Researcher: The target is a flavodoxin-like domain-containing protein from Eubacteriales.

Target sequence: MNILILYSSRYGATEKCAQFIMEGLKGKADITNLNETEPGDIDRYDIILLGGGIYAGKLQNNITRFIKANEECLRSKKVGMFICCKEGDKVAEYIIANVPNWTINELFVLEHVGYEINLERMNRLEKFLMKSIFKIKENYSQLNHDSIDKIIKKINELSQ

Starting minibinder: NILGLSEKDKKILRKFLRKLKPKSKKKISLDSVFDEFEAQHDDLSPEAKAIIRFLRDNPPFLENNPDGFETFIKLLE

A model of the two together, with the target as the first chain:
Amino acid sequence: MNILILYSSRYGATEKCAQFIMEGLKGKADITNLNETEPGDIDRYDIILLGGGIYAGKLQNNITRFIKANEECLRSKKVGMFICCKEGDKVAEYIIANVPNWTINELFVLEHVGYEINLERMNRLEKFLMKSIFKIKENYSQLNHDSIDKIIKKINELSQ
Amino acid sequence: NILGLSEKDKKILRKFLRKLKPKSKKKISLDSVFDEFEAQHDDLSPEAKAIIRFLRDNPPFLENNPDGFETFIKLLE
Repeated sequence: MNILILYSSRYGATEKCAQFIMEGLKGKADITNLNETEPGDIDRYDIILLGGGIYAGKLQNNITRFIKANEECLRSKKVGMFICCKEGDKVAEYIIANVPNWTINELFVLEHVGYEINLERMNRLEKFLMKSIFKIKENYSQLNHDSIDKIIKKINELSQ
Repeated sequence: NILGLSEKDKKILRKFLRKLKPKSKKKISLDSVFDEFEAQHDDLSPEAKAIIRFLRDNPPFLENNPDGFETFIKLLE
């Protein structure tokens, strides 16, 4: 089975999760960051794992645009999602608001994989607010490795 | 004005920051507070909108930092 891990990463947390998942897979997977490049012909893949973060209370727009633009193709495939955000109990709410209903009902996995602050990846305004106003001067990483491992297990089971 | 905000935007943001400032531990969804605010103030500058997005994206760290909210309110005075 051909596997694509397609993610969008603003602060690097989603990218790190995507790399952990790829490293745990028994088979080969292609990996693409939508912030840097477009995926090629996605029709060749059997399993597509989508990864994104929540910004301003919404799933990253390039992920939602990708889903809408490729809806017919994706419906014939095994689609899963992982979400990087602080509030794991809101993941279903964010997905319902931002993606077609068939996506929600047909995902082989939907997991909250945790959250990370990477100050080096923030713009000047964000750094100023974090460091000078809120006195958050250090990176933070709280990734949910149990959720990451669950995704790996499900993909390895599907790709057998 | 290091944030590039108009006096109008400063007034609006100060009111909003006071509304957001933690008083006690409660588990109310802040998304509805942000949604209502953005609907009432659709003419905010890009700079003000970026601040709202930052607050929305980082609530667990900000909710435990009432001194940061006070510092921000004072900066906007």

Modeller: All structures and effects on binding are computed estimates, untested by experiment.

Researcher: Does A50R/F54K give the target a stronger partner than the starting design, our baseline?

Modeller: No, a much weaker one is predicted, with no reliable pose. In binder helix 3, A50 grazes target L125, while F54 rests against target E126, L129, M130 and F134. Charged side chains probably suit this largely oily surface poorly.

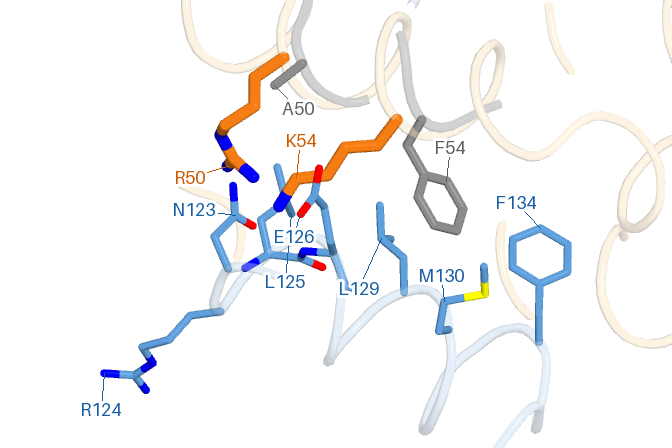
A50R/F54K overlaid on the baseline pose near target L125, L129 and M130, with old side chains gray, new ones orange and target residues blue. These views use one predicted model apiece and draw its polar contacts as dashes; the description keeps to bonds found in a majority of the models.

Researcher: Any binding benefit from S29Q/F54K?

Modeller: None. It's a large predicted liability, again without a dependable pose. Binder loop residue S29 has no steady target contact, so suspicion falls on losing the F54 ring, though neither edit is tested alone.

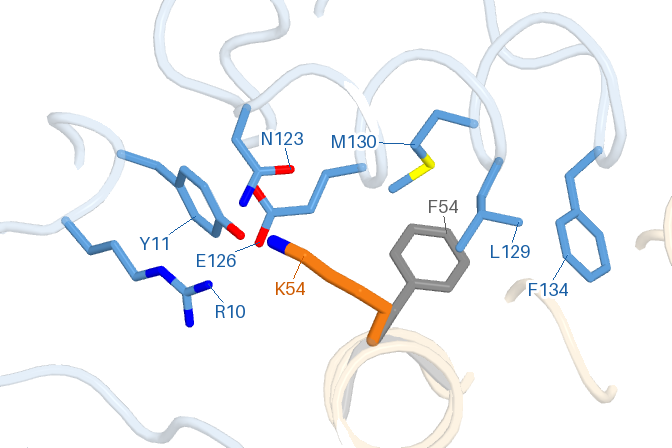
F54K overlaid on the baseline pose near target E126, L129, M130 and F134.

Researcher: Does R56Y/P60W strengthen binding?

Modeller: No, predicted binding gets weaker, and the placement is uncertain. In binder helix 3, R56 leans on target A56 and P60 brushes target K86. The bulky rings may be hard to accommodate there.

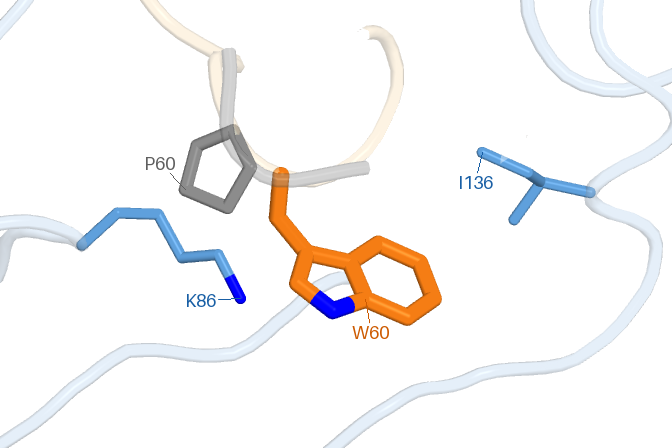
P60W overlaid on the baseline pose near target K86 and I136.

Researcher: D57P/T71V: good idea or bad idea for binding?

Modeller: Bad idea; predicted binding drops sharply, leaving no trustworthy pose. Binder D57 forms a salt bridge with target R10 and touches target Y55. Proline removes the charge and may distort helix 3. Valine also removes the hydroxyl of binder T71, in helix 4 beside target I133.

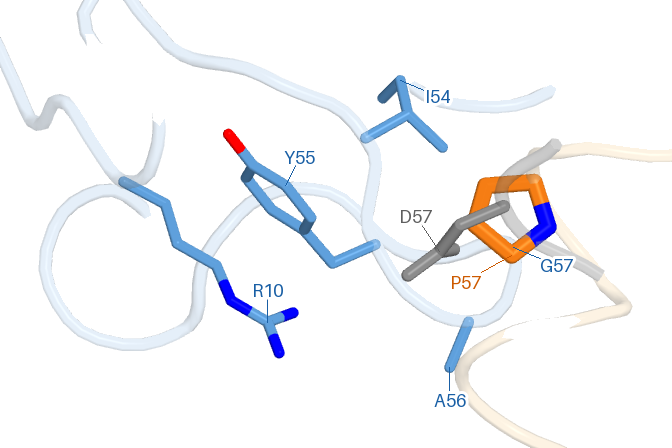
D57P overlaid on the baseline pose near target R10 and Y55.

Researcher: Does L62F/F72L leave binding unchanged?

Modeller: Yes, about unchanged in the predictions. Binder position 62, in helix 3, contacts target F134 with either side chain. In helix 4, F72 lies against target L129, I133 and F134, whereas leucine only skims L129 and I133. Both edits stay hydrophobic, which may explain the tolerance. The baseline stays.

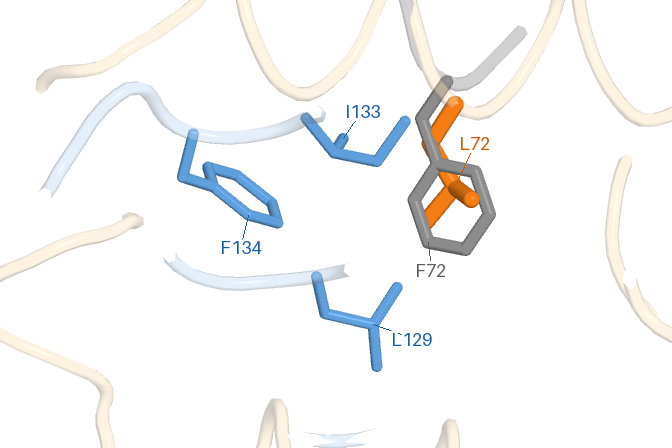
F72L beside target L129, I133 and F134.

Researcher: Does S29Q/T71L bring about stronger binding than the baseline?

Modeller: No, modelled binding weakens greatly and the pose is unresolved. Leucine looks compatible with target I133, which binder T71 touches, and binder S29 has no regular partner. The contacts don't explain this loss.

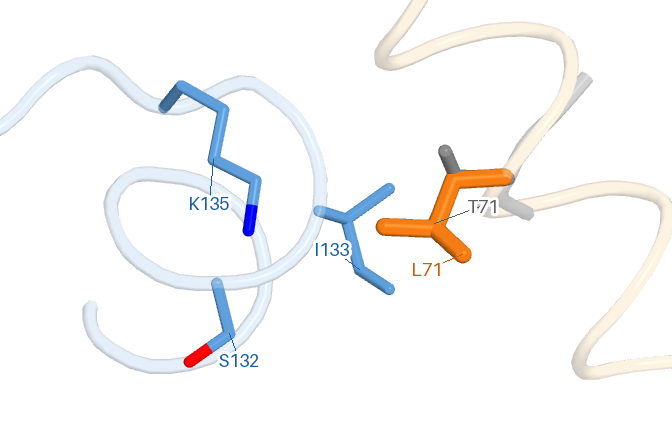
T71L overlaid on the baseline pose near target S132, I133 and K135.

Researcher: Does R56S/F69R make a stronger partner?

Modeller: No, a far weaker one is expected, with no credible pose. Serine shortens the binder side chain that reaches target A56. Arginine puts a charge where F69, in binder helix 4, meets the ring of target F134. Either could be costly.

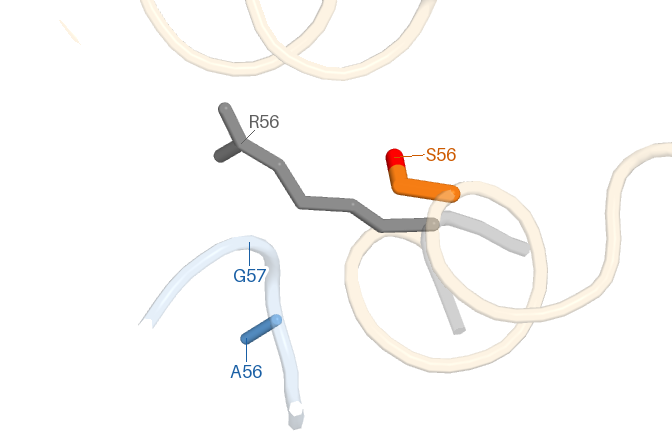
R56S overlaid on the baseline pose near target A56 and G57.

Researcher: Any benefit from L55R/F61L?

Modeller: None. It's a severe predicted liability, and the binder can't be placed reliably. In helix 3, L55 touches target F134, and F61 nestles among target Y115, I117, I136 and Y140. Adding charge and removing a ring may both undermine this hydrophobic packing.

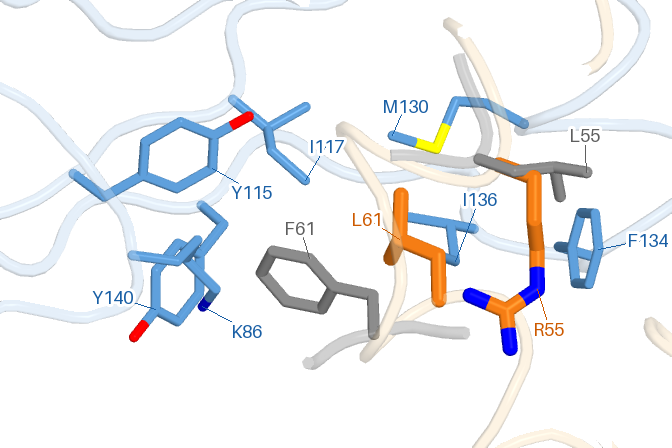
L55R/F61L overlaid on the baseline pose near target Y115, I117, F134 and Y140.

Researcher: Does L55T/F61Y strengthen binding?

Modeller: No, computed binding gets much weaker, again with an uncertain pose. Threonine offers target F134 less nonpolar surface, and tyrosine brings a hydroxyl toward the patch around target I117. Both additions of polarity are plausible causes.

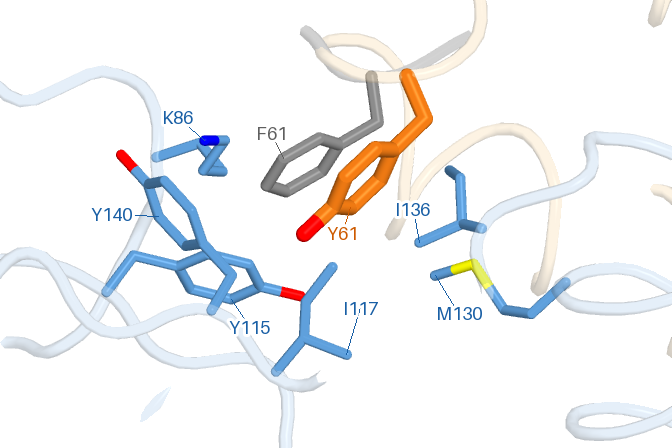
F61Y overlaid on the baseline pose near target Y115, I117, I136 and Y140.

Researcher: Is N58F/P59S a good idea or a bad one?

Modeller: Good idea, predicted affinity rises greatly. In binder helix 3, N58 touches only target M130, while phenylalanine also reaches target Y11 and M122. S59 just brushes target A56, where proline has no steady contact. Binder D57 gains a hydrogen bond to target Y11, and the P60 backbone gains one to target K86.

The ring plausibly fills an aromatic and methionine-lined space, though removing proline may help too. This variant becomes the baseline.

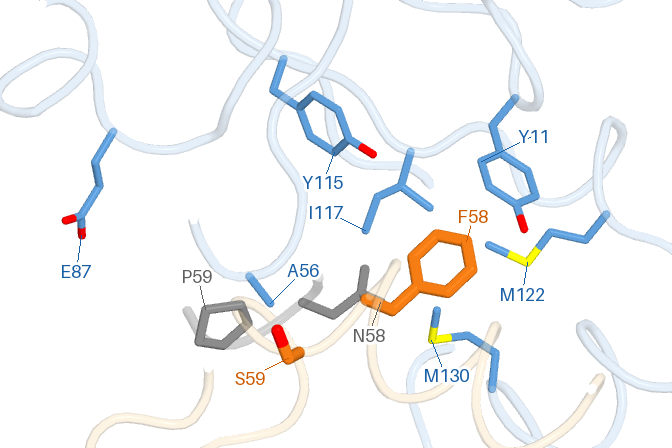
N58F/P59S beside target Y11, A56, M122 and M130.

Researcher: Does F61L/F72A leave binding unchanged?

Modeller: No, predicted binding goes down and the pose shifts. Binder F61 now contacts target K86, Y115, I117 and Y140, but leucine keeps only K86 and picks up F134. Alanine at 72 retains target I133 while losing L129 and F134. The smaller side chains probably anchor the binder less well.

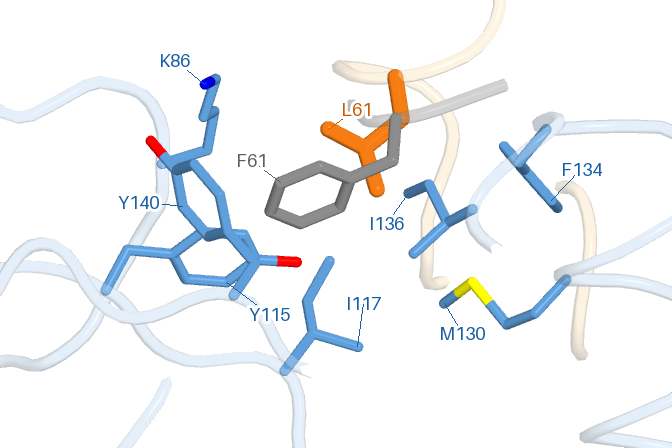
F61L beside target K86, Y115, I117, F134 and Y140.

Researcher: Does F61L/T71R bring about stronger binding?

Modeller: No; predicted binding roughly matches the baseline, which stays. This time binder L61 holds on to target Y115, I117 and Y140. Like threonine, R71 touches target I133, but it also hydrogen-bonds to that residue's backbone and reaches target K135. That might offset losing the ring.

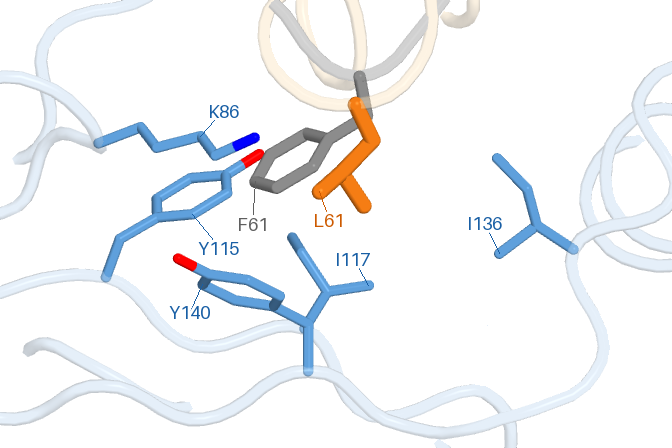
F61L beside target Y115, I117 and Y140.

Researcher: Does L17V/L62F give the target a stronger partner?

Modeller: No, an equivalent one is predicted, so neither edit is kept. Position 17, in binder helix 1, makes no steady target contact either way. F62 extends beyond target F134 to M130 and I136. However, binder F54 loses target F134 and binder D57 loses its hydrogen bond to target Y11, so gains and losses may cancel.

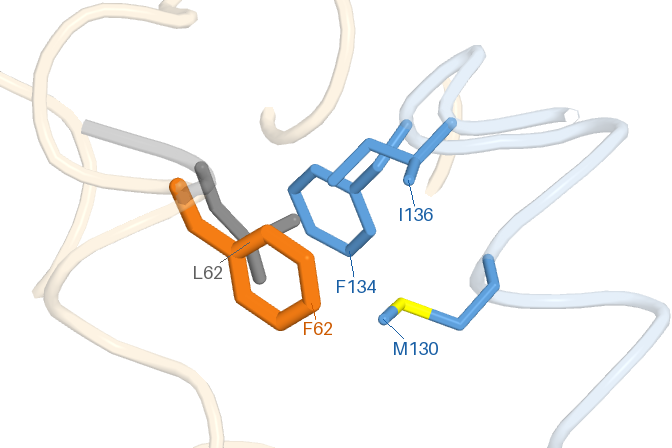
L62F beside target M130, F134 and I136.

Researcher: Any binding benefit from N64D/T71R?

Modeller: No predicted benefit, no harm, and the baseline stands. Binder loop position 64 has no lasting target contact before or after. R71 again bonds to the backbone of target I133 and reaches K135, while binder L3 loses target F128 and D57 loses target Y55. An added hydrogen bond doesn't guarantee a net gain.

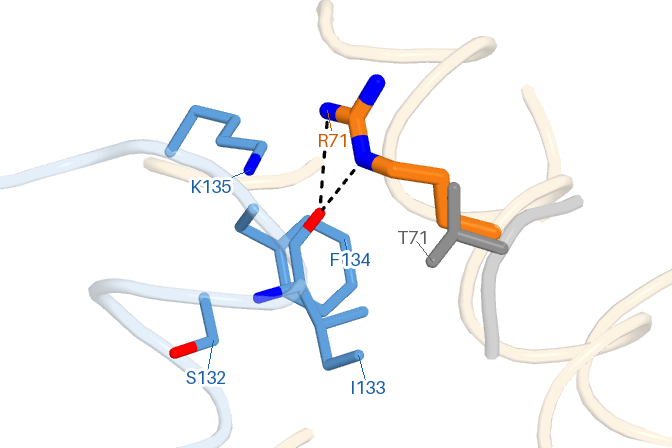
T71R beside target I133 and K135.

Researcher: Does D31R/L55M strengthen binding?

Modeller: No, modelled binding gets weaker. D31, in binder helix 2, lies against target A56 and G57. Arginine gives up G57 but adds a salt bridge to target E87 and a hydrogen bond to target Y94. Binder M55 keeps target F134 and adds I133. Losses elsewhere, including the salt bridge from binder D35 to target K58, may outweigh these gains.

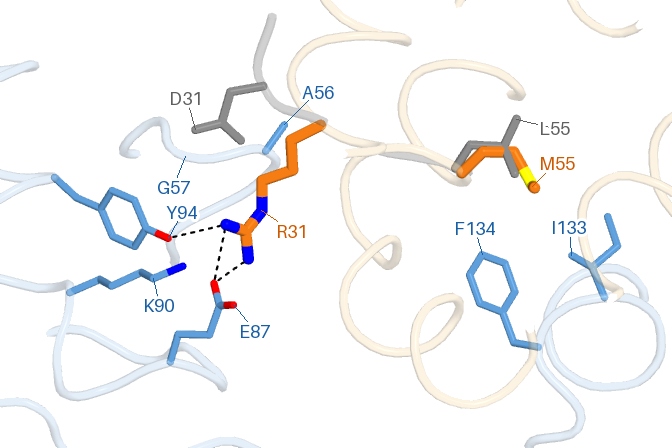
D31R/L55M beside target A56, E87, Y94, I133 and F134.

Researcher: D31A/F69H: good idea or bad?

Modeller: Bad idea; expected binding drops. Binder A31 keeps target A56 but loses G57. The more polar histidine at 69 no longer holds target F134, and the hydrogen bonds to target Y11 and K86 disappear. Thinner hydrophobic cover on F134 is a plausible cause, though it isn't isolated.

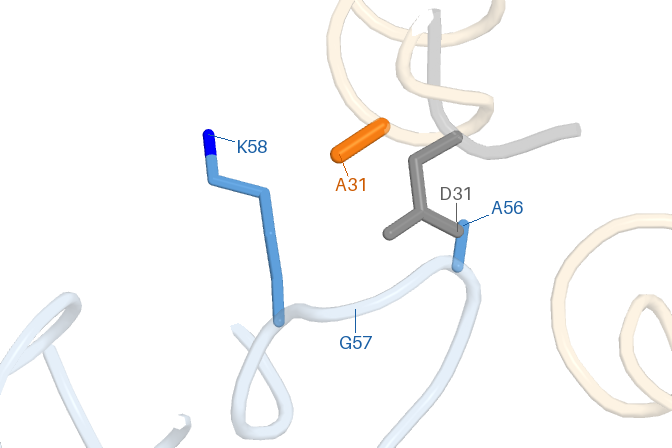
D31A beside target A56, G57 and K58.

Researcher: Does I28L/F61L leave binding unchanged?

Modeller: No, binding is predicted to go down. Binder loop position 28 has no steady target contact with either side chain. The pose shifts, and L61 again trades target Y115, I117 and Y140 for F134. Leucine can occupy the original site, as it does alongside T71R, but seems less dependable there than phenylalanine.

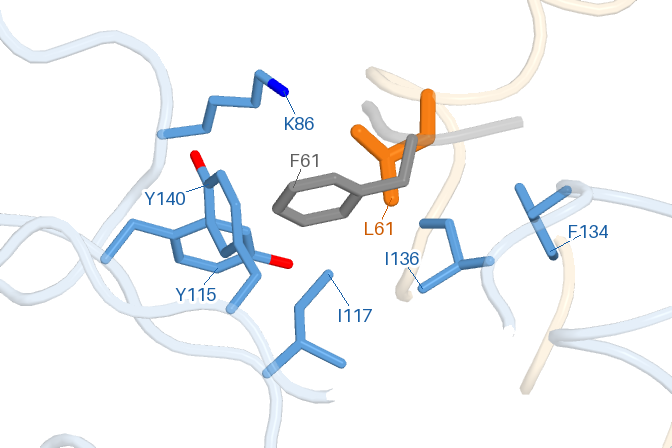
F61L beside target K86, Y115, I117, F134 and Y140.

Researcher: Does P60A/T71R bring about stronger binding?

Modeller: Yes, stronger binding is predicted, and this becomes the baseline. Binder A60 preserves proline's contact and backbone hydrogen bond with target K86. R71 adds its bond to the target I133 backbone and its contact with K135. Those also appear in the neutral T71R variants, so they can't fully explain the gain. Alanine may suit helix 3 better than proline, or the edits may work together.

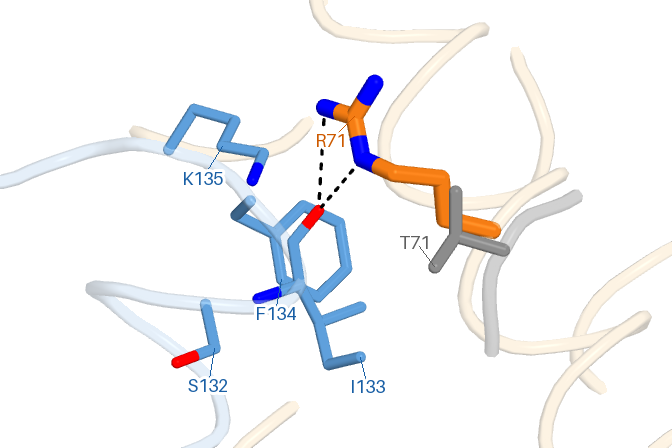
T71R beside target I133, F134 and K135.

Researcher: Does D31A/L62F make a stronger partner?

Modeller: Yes, a stronger one is predicted, and both edits are kept. Binder D31 has a backbone hydrogen bond with target A56 and touches G57, whereas alanine merely grazes them. F62 spreads from target F134 to M130 and I136. Binder L55 regains target F134 and binder R56 bonds to the target Y55 backbone, though the D35 salt bridge and D57 hydrogen bond are lost.

Broader hydrophobic cover may help, but neither edit improves earlier variants with other partners, so the benefit appears to depend on context.

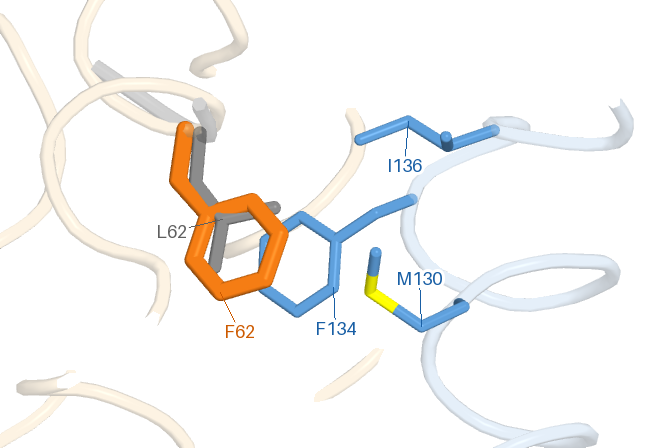
L62F beside target M130, F134 and I136.

Researcher: Which design is best overall?

Modeller: That one, carrying D31A/N58F/P59S/P60A/L62F/T71R. It has a confidently modelled interface and is predicted to bind far better than the start.

Final sequence: NILGLSEKDKKILRKFLRKLKPKSKKKISLASVFDEFEAQHDDLSPEAKAIIRFLRDFSAFFENNPDGFERFIKLLE

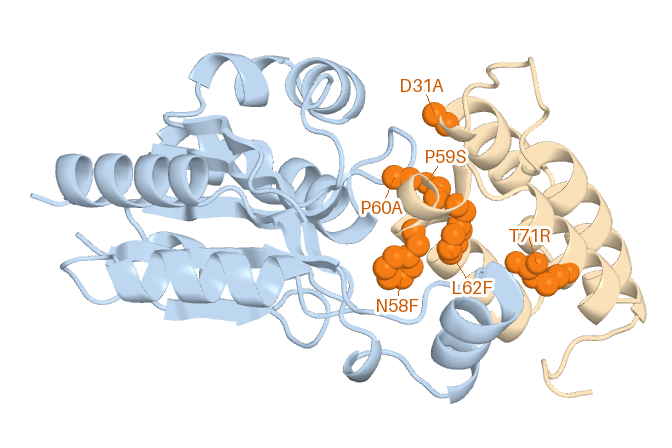
The final complex, with the target pale blue, the binder pale orange and side chains that differ from the start as orange spheres.

Researcher: What does this target want from a binder?

Modeller: The predictions favor a broad hydrophobic face on binder helices 3 and 4. Phenylalanine at 58, part of the largest gain, reaches target Y11, M122 and M130, while F61 holds target Y115, I117 and Y140. Binder F54 covers target L129 and M130, and L55, F62, F69 and F72 surround target F134. Positions 62 and 72 tolerate a paired exchange of leucine and phenylalanine.

Around that face, the favored design has an acidic D57 for target R10, and long arginines at 56 and 71 that reach target backbone atoms. It also has a small alanine at 31, with serine and alanine replacing the prolines at 59 and 60.

The predictions argue against charged or polar side chains at binder positions 54, 55 and 69, proline at 57, alanine at 72, and leucine or tyrosine at 61. Since every edit comes paired with another, these preferences for single positions remain inferences.